Scientist: How does a binder grip a site made largely of greasy loops, with a tryptophan and some positive charges on the helix alongside? The target is a DUF2505 domain-containing protein from Actinopolyspora: MARRIEHRSTSHRPARHIHAALIDTDYLGARLTELGGDVAELVSHSTSEEGVHFRTRQRIPDRDLPAVLRPVLPGSTVLERSETWRERDSEHFTGEVAGMLRGIPGSVTASLWLSDLEQHPAEHADHTAGQPEAGQSEAGQPAAGRLPAVSEFLLQGEIGVKLPLLADKPEELLERWVRTLIAQECEFTHRWLSGIR

The starting design is an 80-residue minibinder: SPPLSPEERGQLVFYVAVVHDLAEQGELTDKILDDFAEATAYYMGISKEEMKRRAAEEVRRTGKSPLEVLLEAFLARLRQ

Here is the predicted structure of the unmutated complex.
Amino acid sequence: MARRIEHRSTSHRPARHIHAALIDTDYLGARLTELGGDVAELVSHSTSEEGVHFRTRQRIPDRDLPAVLRPVLPGSTVLERSETWRERDSEHFTGEVAGMLRGIPGSVTASLWLSDLEQHPAEHADHTAGQPEAGQSEAGQPAAGRLPAVSEFLLQGEIGVKLPLLADKPEELLERWVRTLIAQECEFTHRWLSGIR
Amino acid sequence: SPPLSPEERGQLVFYVAVVHDLAEQGELTDKILDDFAEATAYYMGISKEEMKRRAAEEVRRTGKSPLEVLLEAFLARLRQ
């Protein structure tokens, strides 16, 4: 049974800056090192007229897994992921992601949109909208106060688990794991763009 | 029973993760426990009825919950 997943967030950074980070091999290597565990690897990376395509292998974060499973988990938690990005123009980017878990019959596919907001920066000053911001601002608080949202990220996709029992509960758990990964990657991207590593 | 294949091991691990998560959220129902007993029986290579009988006997002998008994059977199977 497929389960739909959506994620929306905003950023104080232009879409083109976020896109440039997301396709950069140094960024991908650093992200894999921090979040990807002992099997982390950038398997391939290519650029063509059709866009940028890369594949990665990483361990899913194991802090969301029951401790009782820790002795038996190592081969079951590897995510193999394929991702593409295309520039539509300097303010709009689209992507696709497909991920499969080795050993667990779970998969995710999604379409991605990364776009500048069409309004003036002051009109985007609603900074309390649920945009997760990577990094802590307390120690480095800007003198100019809070920055406006200038771009938006949208993910729409499907999660599937090929297990017949427990109704849709397997997909609910996989969704929570996917949402945790999305949050961690957004936080890492913010730190990367701020120069904190 | 023969050793589990890598695919079977992953399926069993994921079922345990699901049931553990549901227990932590207070969402274990009798239907979920029944489905979990069925999954346990499958990976043990026995009938659902036999698994339920063994589980009930172990609950009576030890005082453990049905979930604990089924989890122990799963973990024992994983170690084979």

Colleague: It has to cover nonpolar side chains while leaving charges and backbone groups a partner or access to water. All structures and binding outcomes here are computed, not measured.

Scientist: Is predicted binding stronger or weaker with p.Val13Ile?

Colleague: About equal, so the start remains the working design. In binder helix 1, Val13 only grazes target Leu69, Val72, Leu73 and Ser76. The longer isoleucine rests against Leu73, with no evident benefit.

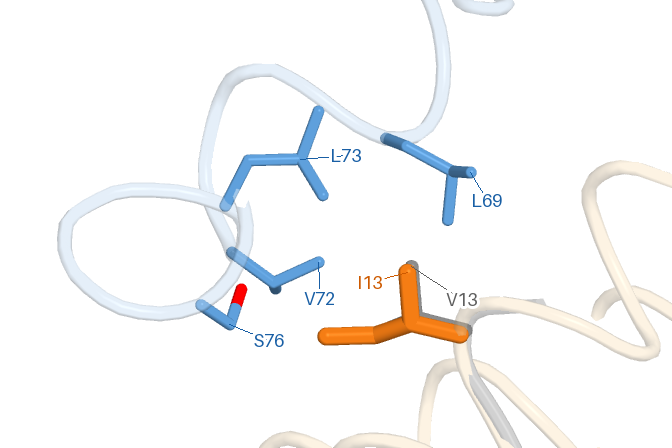
Binder change p.Val13Ile, with the old side chain gray, the new one orange, and target Leu69, Val72, Leu73 and Ser76 blue. In every panel, a dashed line is a polar contact in that particular model; only those that persist from model to model count as bonds in the text.

Scientist: Is p.Gln11Tyr/p.Phe36Leu a good or bad idea?

Colleague: Bad; predicted binding drops sharply. Gln11 in helix 1 lies against target Leu163, and Phe36 in helix 2 brushes target Leu166. The variant cannot be placed reliably on the target, so neither change can be singled out.

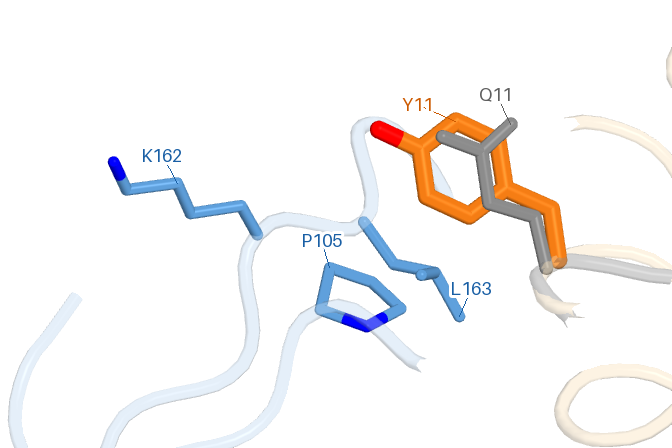
Change p.Gln11Tyr with target Pro105, Lys162 and Leu163.

Scientist: Is p.Tyr15His better or worse than the working design?

Colleague: Worse, by prediction. Tyr15 in helix 1 touches target Leu163, Leu165 and Leu166 and hydrogen-bonds to the Leu165 backbone. Histidine loses Leu165 altogether, probably because its smaller ring falls short.

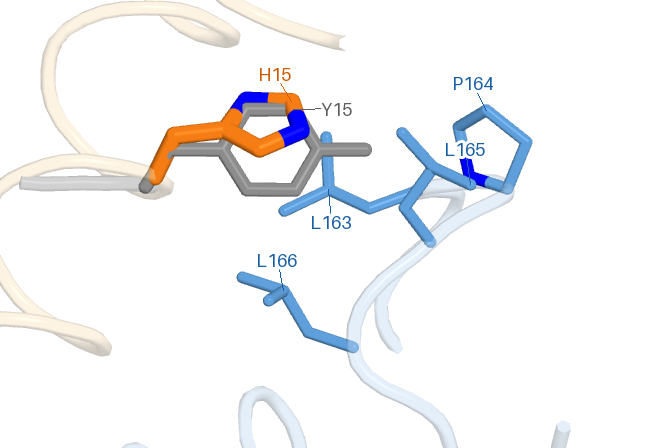
Change p.Tyr15His with target Leu163, Pro164, Leu165 and Leu166.

Scientist: Is p.Val16Gly worth making?

Colleague: Not for binding; no difference is expected. Glycine gives up most of this helix 1 position's contact with target Leu69, but binder Phe74 now meets that leucine and may compensate.

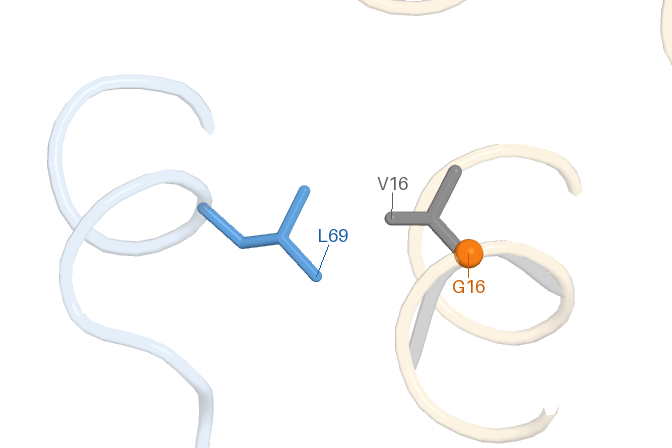
Change p.Val16Gly with target Leu69.

Scientist: Stronger or weaker with p.Asp35Phe?

Colleague: Weaker, as modelled. In helix 2, either side chain contacts target Leu166, but binder Val18 loses target Leu173. The bulky ring may nudge the binder out of position.

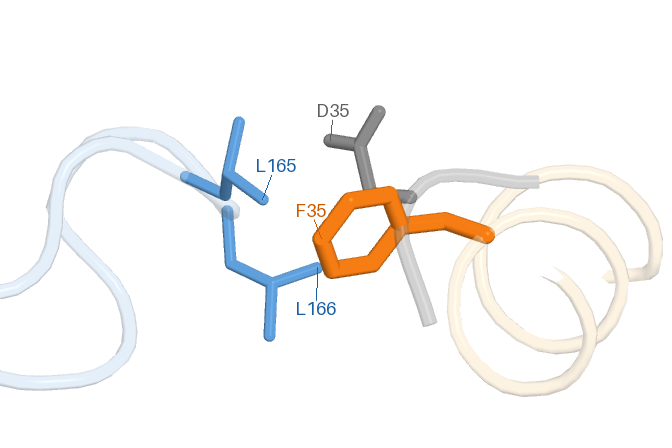
Change p.Asp35Phe with target Leu165 and Leu166.

Scientist: And p.Val13Ile/p.Leu71Thr, good idea or bad?

Colleague: Good; predicted affinity rises, and this becomes the working design. Ile13 settles against target Leu69 and Leu73. In helix 4, Leu71 has no steady contact, whereas Thr71 takes over target Val68 from binder Leu75. Binder Val19 also gains target Leu166, and binder Glu27 is no longer near the like charge of target Glu172. Since p.Val13Ile alone is neutral, Thr71 seems to matter, by itself or with Ile13.

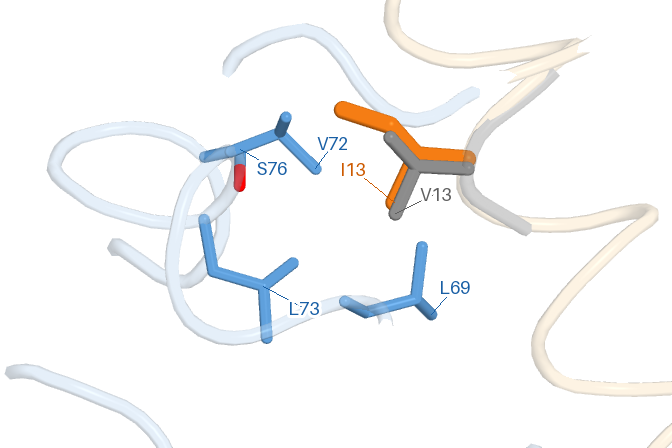
Change p.Val13Ile with target Leu69, Val72, Leu73 and Ser76.

Scientist: Is p.Ile32Val better or worse than that design?

Colleague: Equivalent in predicted binding, so Ile32 stays. The shorter side chain in helix 2 nearly lets go of target Leu166, suggesting that this contact contributes little.

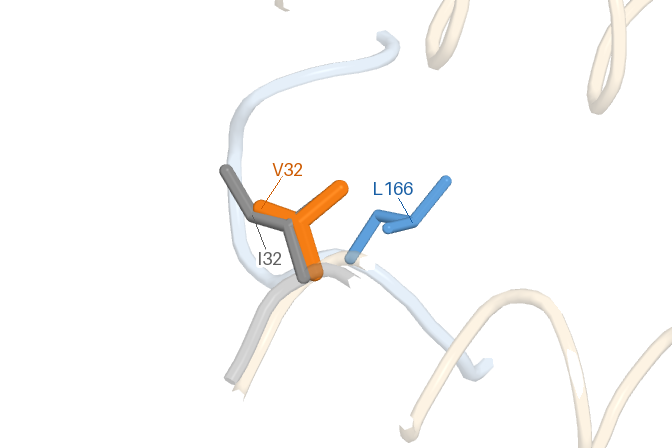
Change p.Ile32Val with target Leu166.

Scientist: Would p.Gln11Lys/p.Val18Leu be worth it?

Colleague: Probably not; binding is predicted to fall steeply. Lys11 keeps target Leu163 but loses Pro105, while Leu18 in helix 1 meets the same residues as valine. Binder Val19 loses target Leu166, binder Asp35 its hydrogen bond to that residue's backbone, and binder Glu38 its contact with target Leu165. Crowding by leucine or the new charge could be responsible; this trial cannot separate them.

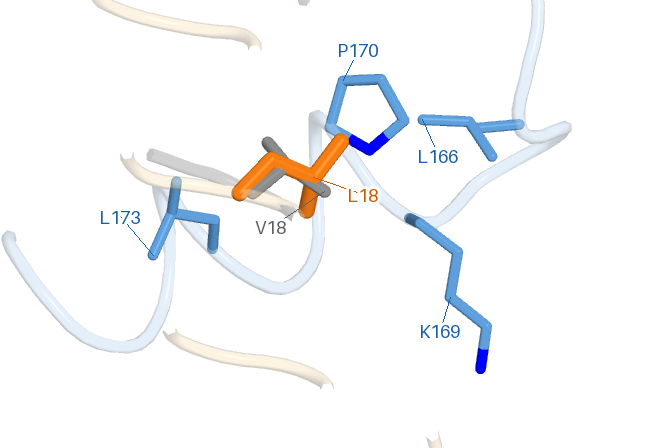
Change p.Val18Leu with target Leu166, Lys169, Pro170 and Leu173.

Scientist: Which word fits p.Glu38Asp, stronger or weaker?

Colleague: Weaker, by prediction. Glu38 in helix 2 leans on target Leu165, which aspartate hardly reaches. The charge is the same, so length probably matters. The salt bridge from binder Glu27 to target Lys169 also disappears.

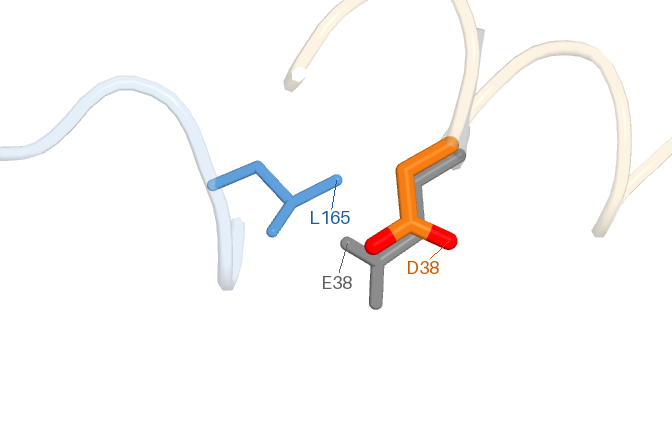
Change p.Glu38Asp with target Leu165.

Scientist: Good idea or bad for p.Val16Ala/p.His20Phe?

Colleague: Neither, really. Predicted binding holds steady, and the pair is not kept. Along helix 1, Ala16 still touches target Leu69, and Phe20 covers target Pro66 and Val68 as histidine does.

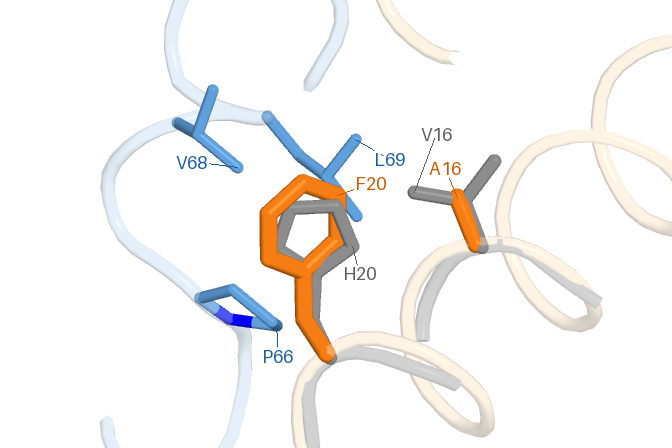
Changes p.Val16Ala/p.His20Phe with target Pro66, Val68 and Leu69.

Scientist: How does p.Leu22Ser compare with the working design?

Colleague: Its computed binding is equivalent, so Leu22 stays in helix 1. Serine largely withdraws from target Lys169. Binder Gln25 gains target Arg176, and binder Tyr15 shifts its hydrogen bond from the target's Leu165 backbone to that of Pro164, so gains may offset losses.

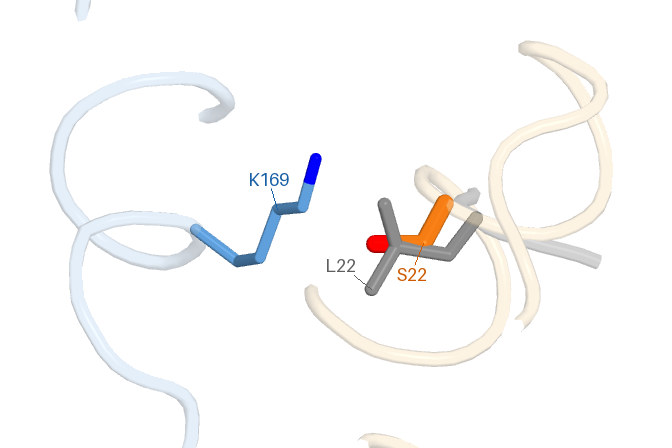
Change p.Leu22Ser with target Lys169.

Scientist: What about p.Ala17Ile, is it worth it?

Colleague: Probably, yes. A gain in binding is predicted, and it joins the working design. Ala17 in helix 1 touches only target Pro66; isoleucine also reaches Leu65, Leu69 and Trp177. It likely fills a nonpolar space that alanine leaves open, outweighing contacts lost elsewhere, such as binder Phe14 with target Pro170.

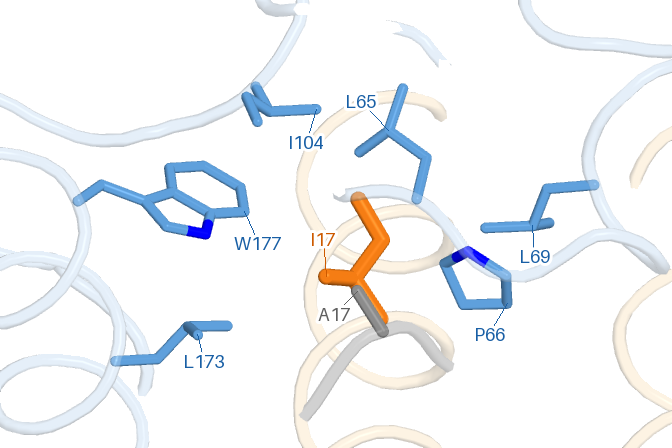
Change p.Ala17Ile with target Leu65, Pro66, Leu69 and Trp177.

Scientist: Does p.Val18Gly come out stronger or weaker?

Colleague: Far weaker, by prediction. Val18 nestles among target Leu166, Lys169 and Pro170. The variant has no dependable bound arrangement to inspect, but glycine removes that side chain and may also loosen helix 1.

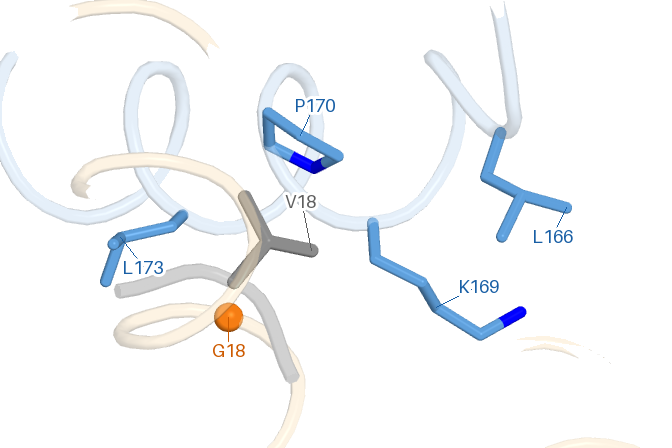
Change p.Val18Gly with target Leu166, Lys169, Pro170 and Leu173.

Scientist: Is p.Asp35Tyr a good or bad idea?

Colleague: Bad; modelled binding drops. In the working design, Asp35 touches target Leu165 and Leu166 and hydrogen-bonds to the Leu166 backbone. Tyrosine keeps the packing but loses the bond, and binder Val19 loses Leu166. Again, a ring seems to fit poorly here.

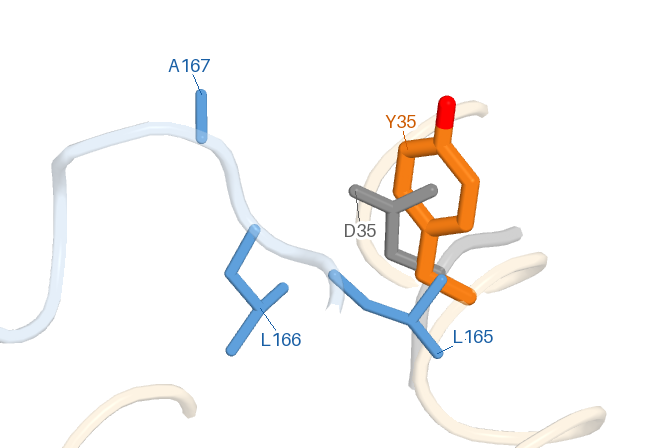
Change p.Asp35Tyr with target Leu165, Leu166 and Ala167.

Scientist: Is p.Ile13Pro better or worse than the working design?

Colleague: It is predicted to bind worse. Proline trades isoleucine's contact with target Ile104 for Leu73, and binder Tyr15 slips from target Leu165 to Pro164. Lacking a backbone amide hydrogen, proline may distort helix 1.

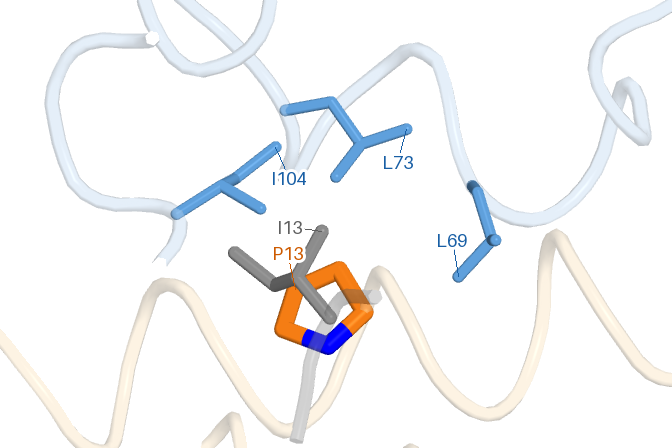
Change p.Ile13Pro with target Leu69, Leu73 and Ile104.

Scientist: Is p.Phe74Met worth making?

Colleague: Probably, yes; stronger binding is expected, and it enters the working design. Neither side chain at this helix 4 position steadily touches the target, so the contacts do not explain the gain.

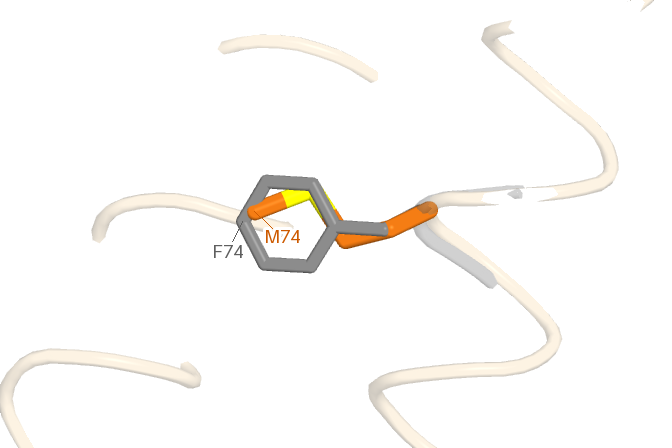
Change p.Phe74Met, with no target residue near enough to draw.

Scientist: Stronger or weaker with p.Asp35Trp?

Colleague: Weaker, as computed, so Asp35 stays. Tryptophan hydrogen-bonds to the target backbone at Leu165 instead of Leu166 and lies against Ala167 and Pro170. Binder Tyr15, Val18 and Val19 all lose target Leu166, suggesting that the large ring displaces the loop.

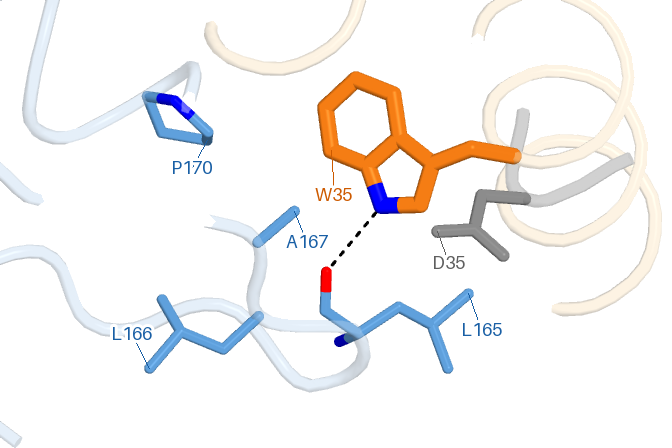
Change p.Asp35Trp with target Leu165, Leu166, Ala167 and Pro170.

Scientist: Which design ranks best overall?

Colleague: The one carrying p.Val13Ile/p.Ala17Ile/p.Leu71Thr/p.Phe74Met, with a confidently modelled interface and far better predicted binding than the start: SPPLSPEERGQLIFYVIVVHDLAEQGELTDKILDDFAEATAYYMGISKEEMKRRAAEEVRRTGKSPLEVLTEAMLARLRQ

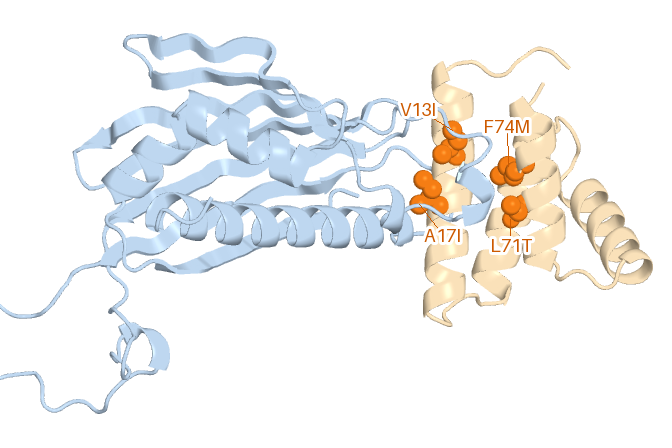
The final complex, with the target pale blue, the binder pale orange and side chains that differ from the start as orange spheres.

Scientist: So what does this target want from a binder?

Colleague: The predictions favor a nonpolar face on helix 1: Ile17 reaching target Leu69 and Trp177, compact Val18 beside target Leu166 and Pro170, and Tyr15 spanning the target's Leu163 to Leu166 loop. Binder Phe14 also packs broadly, and binder Asp21 and Glu27 form salt bridges with target Arg176 and Lys169, though no trial varies these positions.

On helix 2, they favor small, polar Asp35 against the target loop's backbone and the reach of Glu38. On helix 4, they favor Thr71, tested only alongside Ile13, and Met74. Binder positions 16, 20, 22 and 32 tolerate the changes tried. The predictions argue against aromatic rings at 35, glycine at 18, proline at 13, histidine at 15 and aspartate at 38, as well as the pairs p.Gln11Tyr/p.Phe36Leu and p.Gln11Lys/p.Val18Leu.